# Minibinder variants against a Pocilloporidae EGF-like domain-containing protein

The target is an EGF-like domain-containing protein from Pocilloporidae.

Target sequence: MYVFCLPDIDECKINVCHHSASCTNTQGSYNCTCNPGYIGDGLNCEGRFGLFHAFQLVRATDPCHHYKNLSEANRKISAITNHSPTDLCDKELPDGWYRFVGAAGTKMPTEKETNYGCGATYSGRLKDAHPRVGNVVVPMTVCFDRFPDKCEKSKSISVKYCGSYYIYKLSKTPSCPYRYCGIN

Starting binder sequence: MNFDVQIKVDDDEITVTVNVDSDVPAEVIVDVFDADADGFSVDNPNVRVFRRTKILDPGPGTFTPTAEDLPFDEGSDEAEFLVRVEVEEL

Co-folded model of the target and the binder:
Amino acid sequence: MYVFCLPDIDECKINVCHHSASCTNTQGSYNCTCNPGYIGDGLNCEGRFGLFHAFQLVRATDPCHHYKNLSEANRKISAITNHSPTDLCDKELPDGWYRFVGAAGTKMPTEKETNYGCGATYSGRLKDAHPRVGNVVVPMTVCFDRFPDKCEKSKSISVKYCGSYYIYKLSKTPSCPYRYCGIN
Amino acid sequence: MNFDVQIKVDDDEITVTVNVDSDVPAEVIVDVFDADADGFSVDNPNVRVFRRTKILDPGPGTFTPTAEDLPFDEGSDEAEFLVRVEVEEL
Repeated sequence: MYVFCLPDIDECKINVCHHSASCTNTQGSYNCTCNPGYIGDGLNCEGRFGLFHAFQLVRATDPCHHYKNLSEANRKISAITNHSPTDLCDKELPDGWYRFVGAAGTKMPTEKETNYGCGATYSGRLKDAHPRVGNVVVPMTVCFDRFPDKCEKSKSISVKYCGSYYIYKLSKTPSCPYRYCGIN
Repeated sequence: MNFDVQIKVDDDEITVTVNVDSDVPAEVIVDVFDADADGFSVDNPNVRVFRRTKILDPGPGTFTPTAEDLPFDEGSDEAEFLVRVEVEEL
């Protein structure tokens, strides 16, 4: 259990005590005391019927402010490689939130690819249009295309619109030569 | 009955692990409240952003609110949430 320094919150107002406990405000703090028939420290109270609860305040981070960059020029869908089966791939990509930046473009393509774009035989594209509503994580599908394929391989991802850019929750591709690609 | 609660936060993902140390199953309810919201109170259902109920056999069970469940205010890198775990033997 982490103890955080909270701003001036009336702790009794937010029910920090166990529901089988009484909360009493003190100057600058509070006390919790288990009700009769219960034993504990007032944050956790145990009775003979075993109903318990606990509270913990936690802090989460918006991934729009904490992501990794995909910036390689050969990751852009217009980057054509030769026809070698040892093309680039994302089988070693760590799980996490990513943004396409710089030479890799600004977003994932949504239209069918030509073969061998993005340095890979099977270039990834978003199956459907990007989300238009910000601050919402949307489950979506990446298709890995090889002309004239029909989304031969696909993978579920998450996408978030951060107001002016997109971020993508990606994980490693199943093998080579599947790769996540950028456009623009 | 004893139970342990462990909470792990990885960016926008909160993982709540409840270990039920009991001879019988338990009903476990995990709520998450937006502690930054106007009118924040654990009695205010409008600020509850996640609720899941499971019947857990003795042993561990997990609950994973994610970014889809967790609102962030525009311009803020972080947000505060209150996790409430309720456990009742069946």

All structures and binding effects described here are predicted by computer rather than measured.

## Glu88Asp

Glu88, on the binder's sixth strand, only grazes the target's Gly50 and Leu51. Shortening it to aspartate leaves computed binding about the same, so the starting design remains the parent. Asp88 settles against Leu51, but the closer contact seems to be worth little.

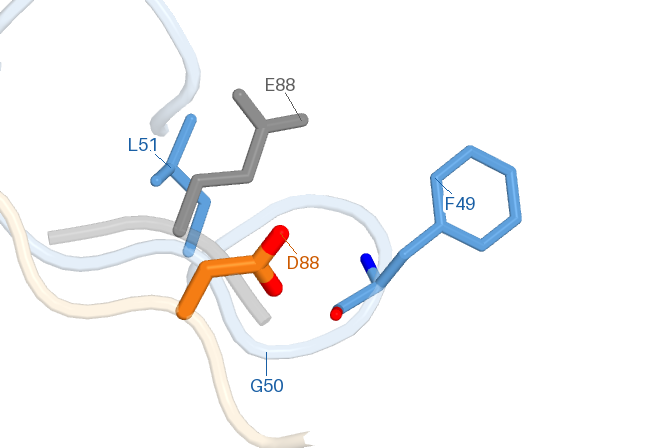
Glu88Asp, with the old side chain in gray, the new one in orange, and target Phe49, Gly50 and Leu51 in blue. The close-ups each come from a single predicted structure, whose polar contacts are dashed; the discussion ignores those that don't recur across predictions.

## Glu88Ser

Serine removes the charge from the same position beside target Gly50 and Leu51. The variant ranks level with the parent and is not kept. Ser88 just brushes Leu51, while binder Phe3 picks up a contact with target Ala54. The acid at 88 appears dispensable.

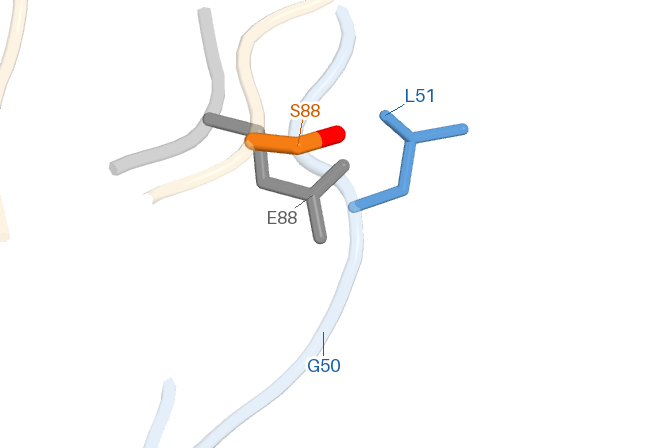
Glu88Ser beside target Gly50 and Leu51.

## Phe72Asn

Phe72 reaches from a binder loop to lie against target Ala60, Thr61 and Asp62, and its backbone hydrogen-bonds to target Asn135. With asparagine here, computed binding goes down sharply, and the parent stays. The complex can no longer be modelled with confidence, so there are no new contacts to inspect. A small polar amide probably cannot cover the surface that the ring buries.

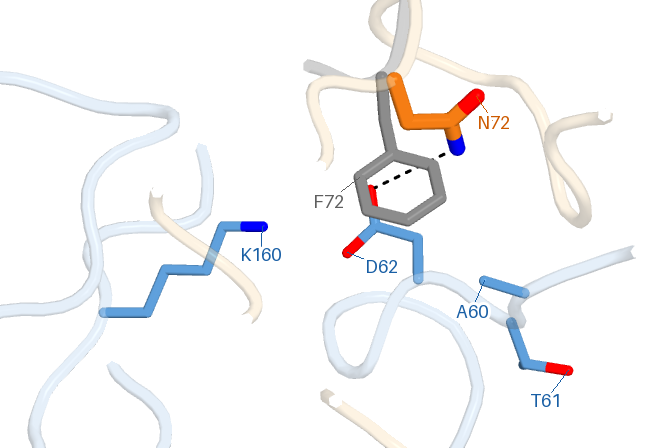
Phe72Asn with target Ala60, Thr61, Asp62 and Lys160.

## Asp12Lys/Glu86Arg

Two binder acids become bases. Asp12, in a loop, shares a backbone hydrogen bond with target Thr61 and touches target Pro63, while Glu86, on the sixth strand, rests against target His53. The pair comes out far behind in the prediction and is dropped. No reliable binding mode emerges. Added positive charge may suit a surface bearing the target's Arg59 and Lys169 poorly, but neither mutation can be blamed separately.

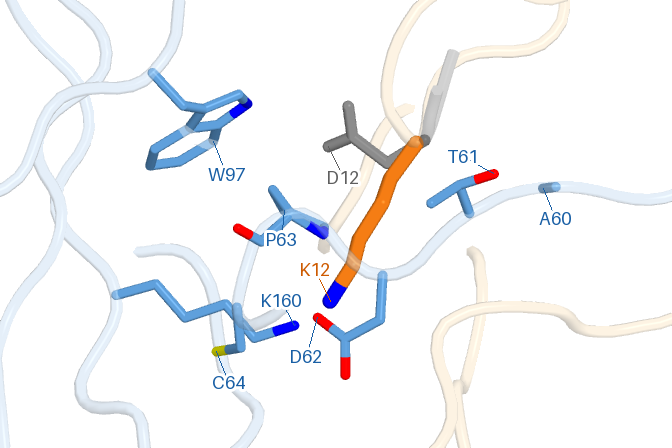
Asp12Lys, with the variant laid onto the parent's pose, near target Thr61, Pro63, Trp97 and Lys160.

## Ile14Glu

Ile14, on the binder's second strand, makes a hydrophobic contact with target Val58. The glutamate variant ranks far lower, so isoleucine stays. Its placement on the target is too uncertain to interpret. The likely cost is a charge forced into a nonpolar environment, which could disturb the binder's fold as well as the interface.

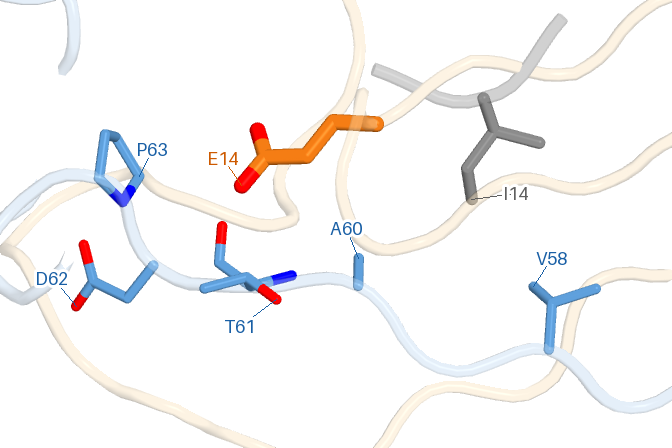
Ile14Glu, with the variant laid onto the parent's pose, near target Val58 and Ala60.

## Glu88Gln

Glutamine neutralizes binder Glu88 while preserving its reach toward target Gly50 and Leu51. Computed binding is essentially unchanged, and the parent is retained. Gln88 skims the same two residues, and binder Phe3 gains a contact with target His53. As with serine, the charge seems not to matter.

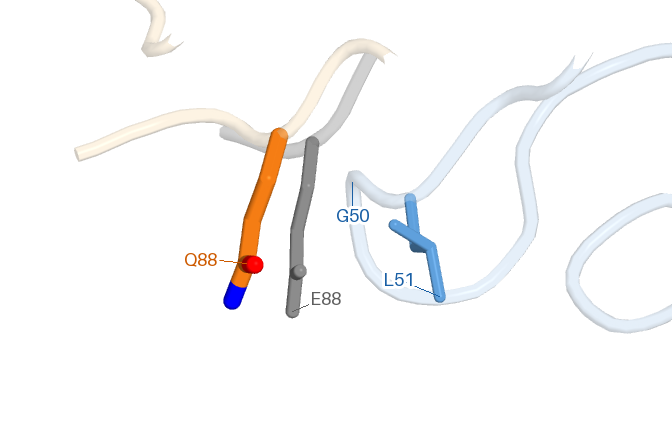
Glu88Gln next to target Gly50 and Leu51.

## Glu86Thr

Binder Glu86, which leans on target His53, now becomes threonine. This variant comes out ahead in the prediction and becomes the parent. Thr86 keeps the contact with His53 and adds a hydrogen bond to it. Further along, binder Glu89 forms a backbone hydrogen bond with target Gly50, and binder Asp69 replaces Ala67 against target Val137.

The binder's sixth strand pairs with a target strand, backbone to backbone. A β-branched residue such as threonine favors that extended conformation, so the gain may reflect steadier pairing as well as the new side-chain bond.

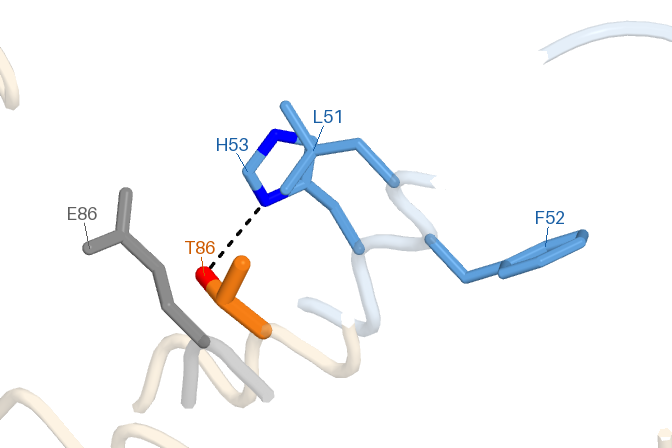
Glu86Thr with target Leu51, Phe52 and His53.

## Asp77Glu/Glu80Asp

Two acids on the binder's sixth strand trade lengths. Asp77 pairs through its backbone with target Asp62, and both touches and hydrogen-bonds to target His65. Glu80 lies against target Leu57 and forms a salt bridge with target Arg59. Computed binding goes up, and both mutations are carried forward.

Glu77 retains the backbone pairing and the His65 contact but loses the hydrogen bond to that histidine. Asp80 keeps the salt bridge and gives up Leu57. These contacts do not explain the gain, and neither mutation can be credited alone.

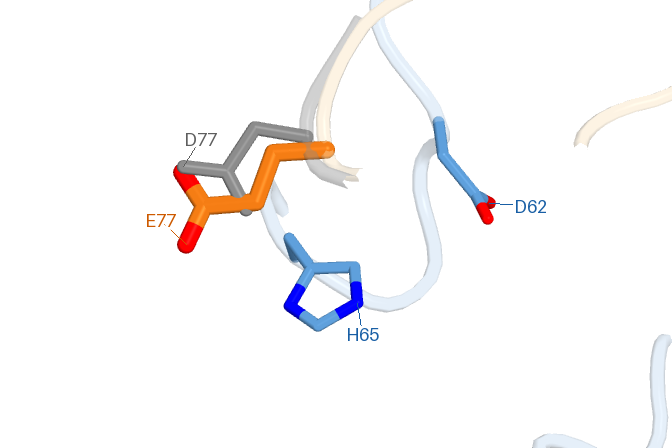
Asp77Glu, with the old binder laid onto the new pose, beside target Asp62 and His65.

## Phe72Tyr/Glu74Asn

Both mutations fall in one binder loop, where Phe72 covers target Ala60, Thr61 and Asp62, and Glu74 scarcely reaches target Asn135. The variant ranks far below the parent and is discarded.

Tyr72 keeps the ring's contacts and hydrogen-bonds to the Thr61 backbone, while both its own backbone and Asn74 bond to Asn135. However, binder Asp12 loses its backbone bond to Thr61, and binder Glu68 takes over from Asp69 at target Val137. The new hydroxyl may compete with the Asp12 loop for Thr61, though the two mutations are not separated here. Extra hydrogen bonds do not guarantee a better prediction.

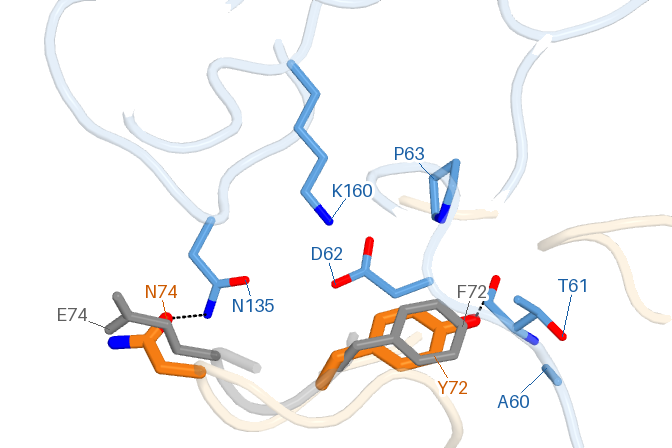
Phe72Tyr/Glu74Asn among target Ala60, Thr61, Asp62, Pro63 and Asn135.

## Glu74Thr

Binder Glu74, at the fringe of target Asn135, changes to threonine on its own. The ranking hardly moves, and the parent stands. Thr74 is just as marginal a partner for Asn135. This tolerance points toward tyrosine as the trouble in the previous variant, although threonine is no direct test of asparagine.

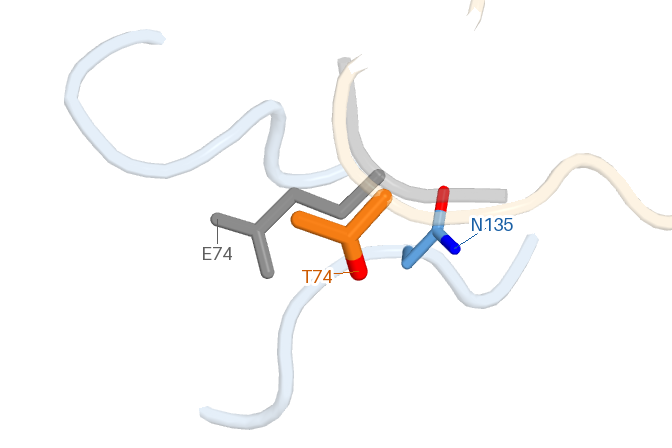
Glu74Thr near target Asn135.

## Phe3Val

Phe3, on the binder's first strand, sits against target Phe52 and Ala54. Trimming it to valine makes no real difference to computed binding, and the mutation is not adopted. Val3 holds only Phe52, but binder Val5 now meets that ring too, and binder Met1 reaches target Gly50 and Leu51. These neighbors may make up for the lost bulk.

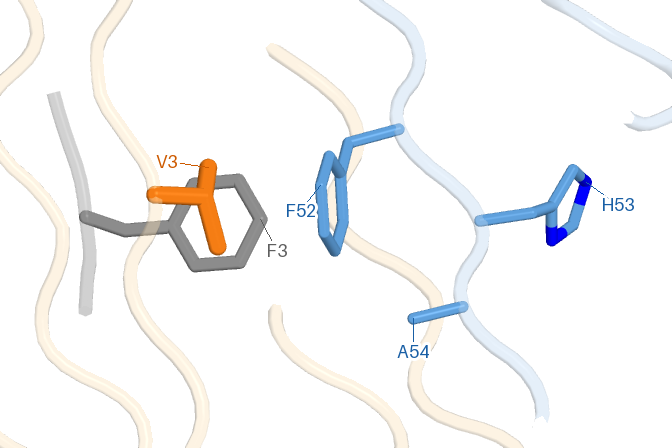
Phe3Val with target Phe52, His53 and Ala54.

## Glu77Met

Binder Glu77 pairs with the backbone of target Asp62 and rests on target His65. The methionine variant ties with the parent, which is kept. Met77 preserves both interactions, suggesting that backbone pairing and some side-chain contact count for more here than charge.

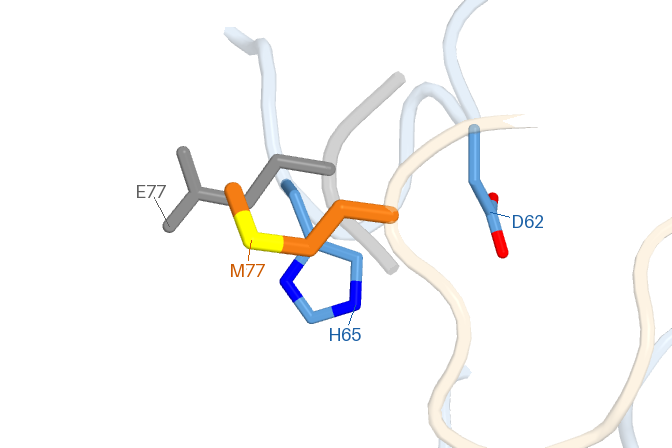
Glu77Met beside target Asp62 and His65.

## Glu88Pro

In the current parent, binder Glu88 lies against target Leu51. Proline comes out behind in the prediction and is set aside. Pro88 makes only glancing contact with Leu51, and the backbone bond from binder Glu89 to target Gly50 disappears. On target Phe52, binder Met1 loses contact and Val87 gains it, while binder Ala67 replaces Asp69 at target Val137.

Aspartate, serine and glutamine are all tolerated here in the starting design, so the backbone is the likely issue. Proline lacks an amide hydrogen and restricts the chain, which probably frays the end of the paired strand.

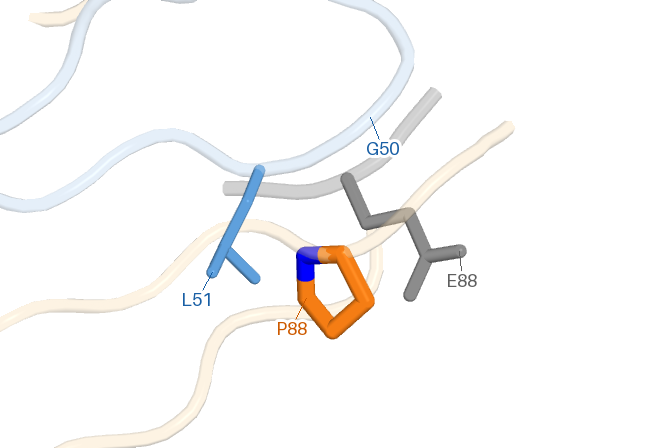
Glu88Pro next to target Gly50 and Leu51.

## Asp11Gly

Asp11, in a binder loop, makes a backbone hydrogen bond with target Thr61, and both touches and hydrogen-bonds to target His66. With glycine, computed binding holds steady, and the parent is unchanged. Gly11 keeps the backbone bond but loses His66, while binder Glu68 gains a salt bridge with target Lys169. Either the aspartate contributes little or the new bridge offsets its loss.

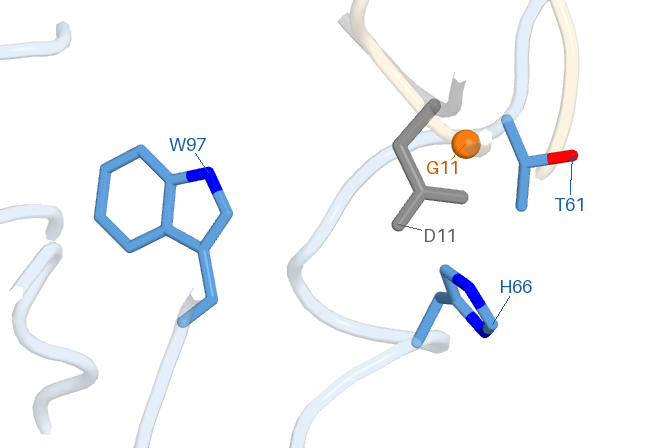
Asp11Gly with target Thr61, His66 and Trp97.

## Asp11Val

Valine puts a branched nonpolar group in place of the same binder aspartate, the partner of target Thr61 and His66. This variant ranks higher and becomes the parent. Val11 keeps the backbone bond and nestles against target Thr61, Pro63 and His66. The bridge from binder Glu68 to target Lys169 appears again. Since glycine also has that bridge and also sheds the charge, valine's added packing is the likelier source of the gain.

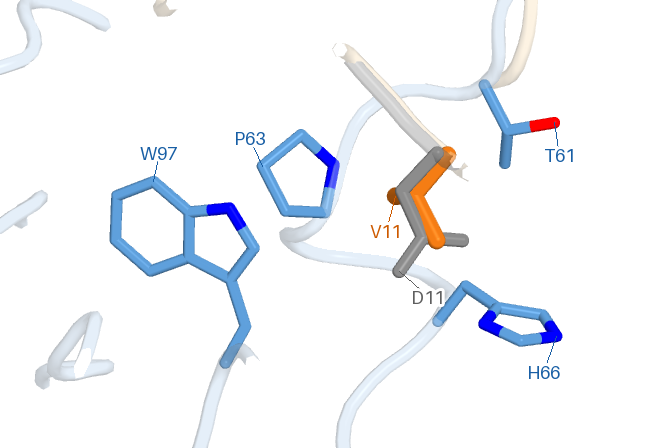
Asp11Val among target Thr61, Pro63, His66 and Trp97.

## Val5Leu

Val5, on the binder's first strand, only just reaches target Ala54. Leucine comes out neither ahead nor behind in the prediction, so valine stays. Leu5 brushes target Ala54 and Gln56, apparently without burying enough surface to matter.

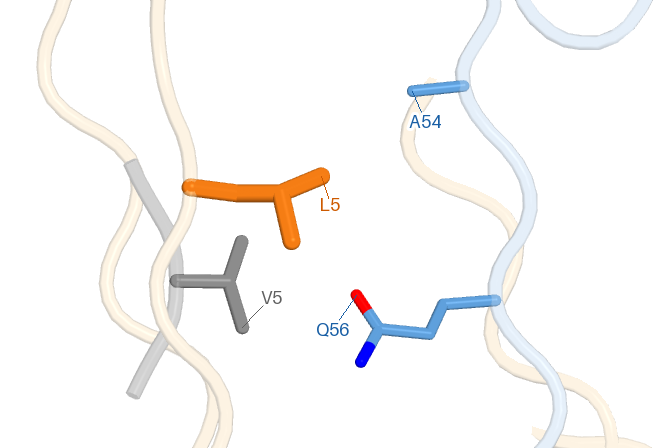
Val5Leu near target Ala54 and Gln56.

## Asp73Gly

Binder loop residue Asp73 has only a faint contact with target Asn135. Removing its side chain leaves computed binding about where it is, and the mutation is not kept. Gly73 remains at the edge of Asn135, which fits a side chain with little role at the interface.

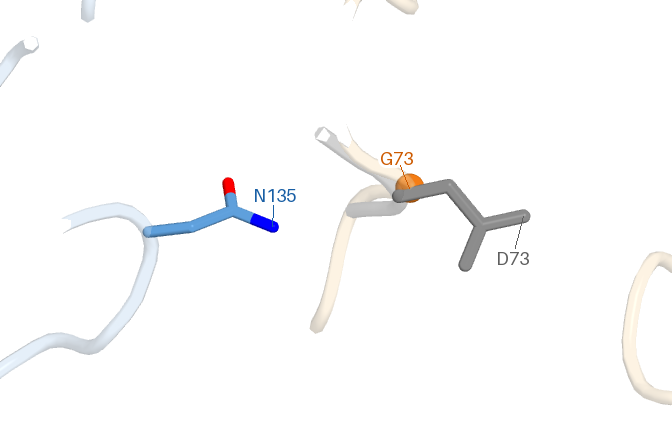
Asp73Gly, with the old binder laid onto the new pose, near target Asn135.

## Asp11Val/Asp77Glu/Glu80Asp/Glu86Thr

The best design of the series carries these four mutations. It ranks far higher than the start, and its interface is predicted with confidence.

Final binder sequence: MNFDVQIKVDVDEITVTVNVDSDVPAEVIVDVFDADADGFSVDNPNVRVFRRTKILDPGPGTFTPTAEDLPFDEGSEEADFLVRVTVEEL

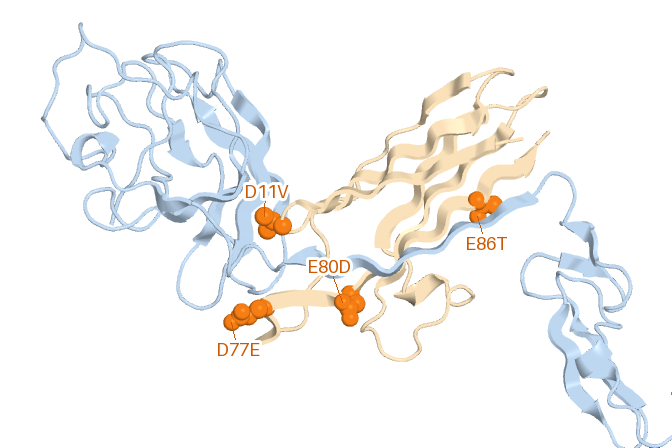
The final complex, with the target in pale blue, the binder in pale orange, and side chains that differ from the start as orange spheres.

## What this target wants from a binder

The predictions favor a binder strand, here residues 77 to 89, that pairs with the target backbone from Asp62 back to Gly50. Along it, they prefer threonine to glutamate at 86, beside target His53. The best design also has acids at 78 and 80 facing target Arg59, and Leu82 over target Phe55 and Leu57. Binder Glu77 and Asp80 are favored as a pair, although methionine serves about as well at 77.

Beside that strand, the models favor nonpolar side chains on the binder: phenylalanine at 72 over target Ala60 to Pro63, isoleucine at 14 against target Val58, and valine at 11 against target Thr61, Pro63 and His66. Binder positions 3, 5, 73 and 74 tolerate the single mutations tried, and 88 accepts several polar residues.

The predictions disfavor asparagine at binder position 72, an acid at 14 and proline at 88, along with the combinations Asp12Lys/Glu86Arg and Phe72Tyr/Glu74Asn.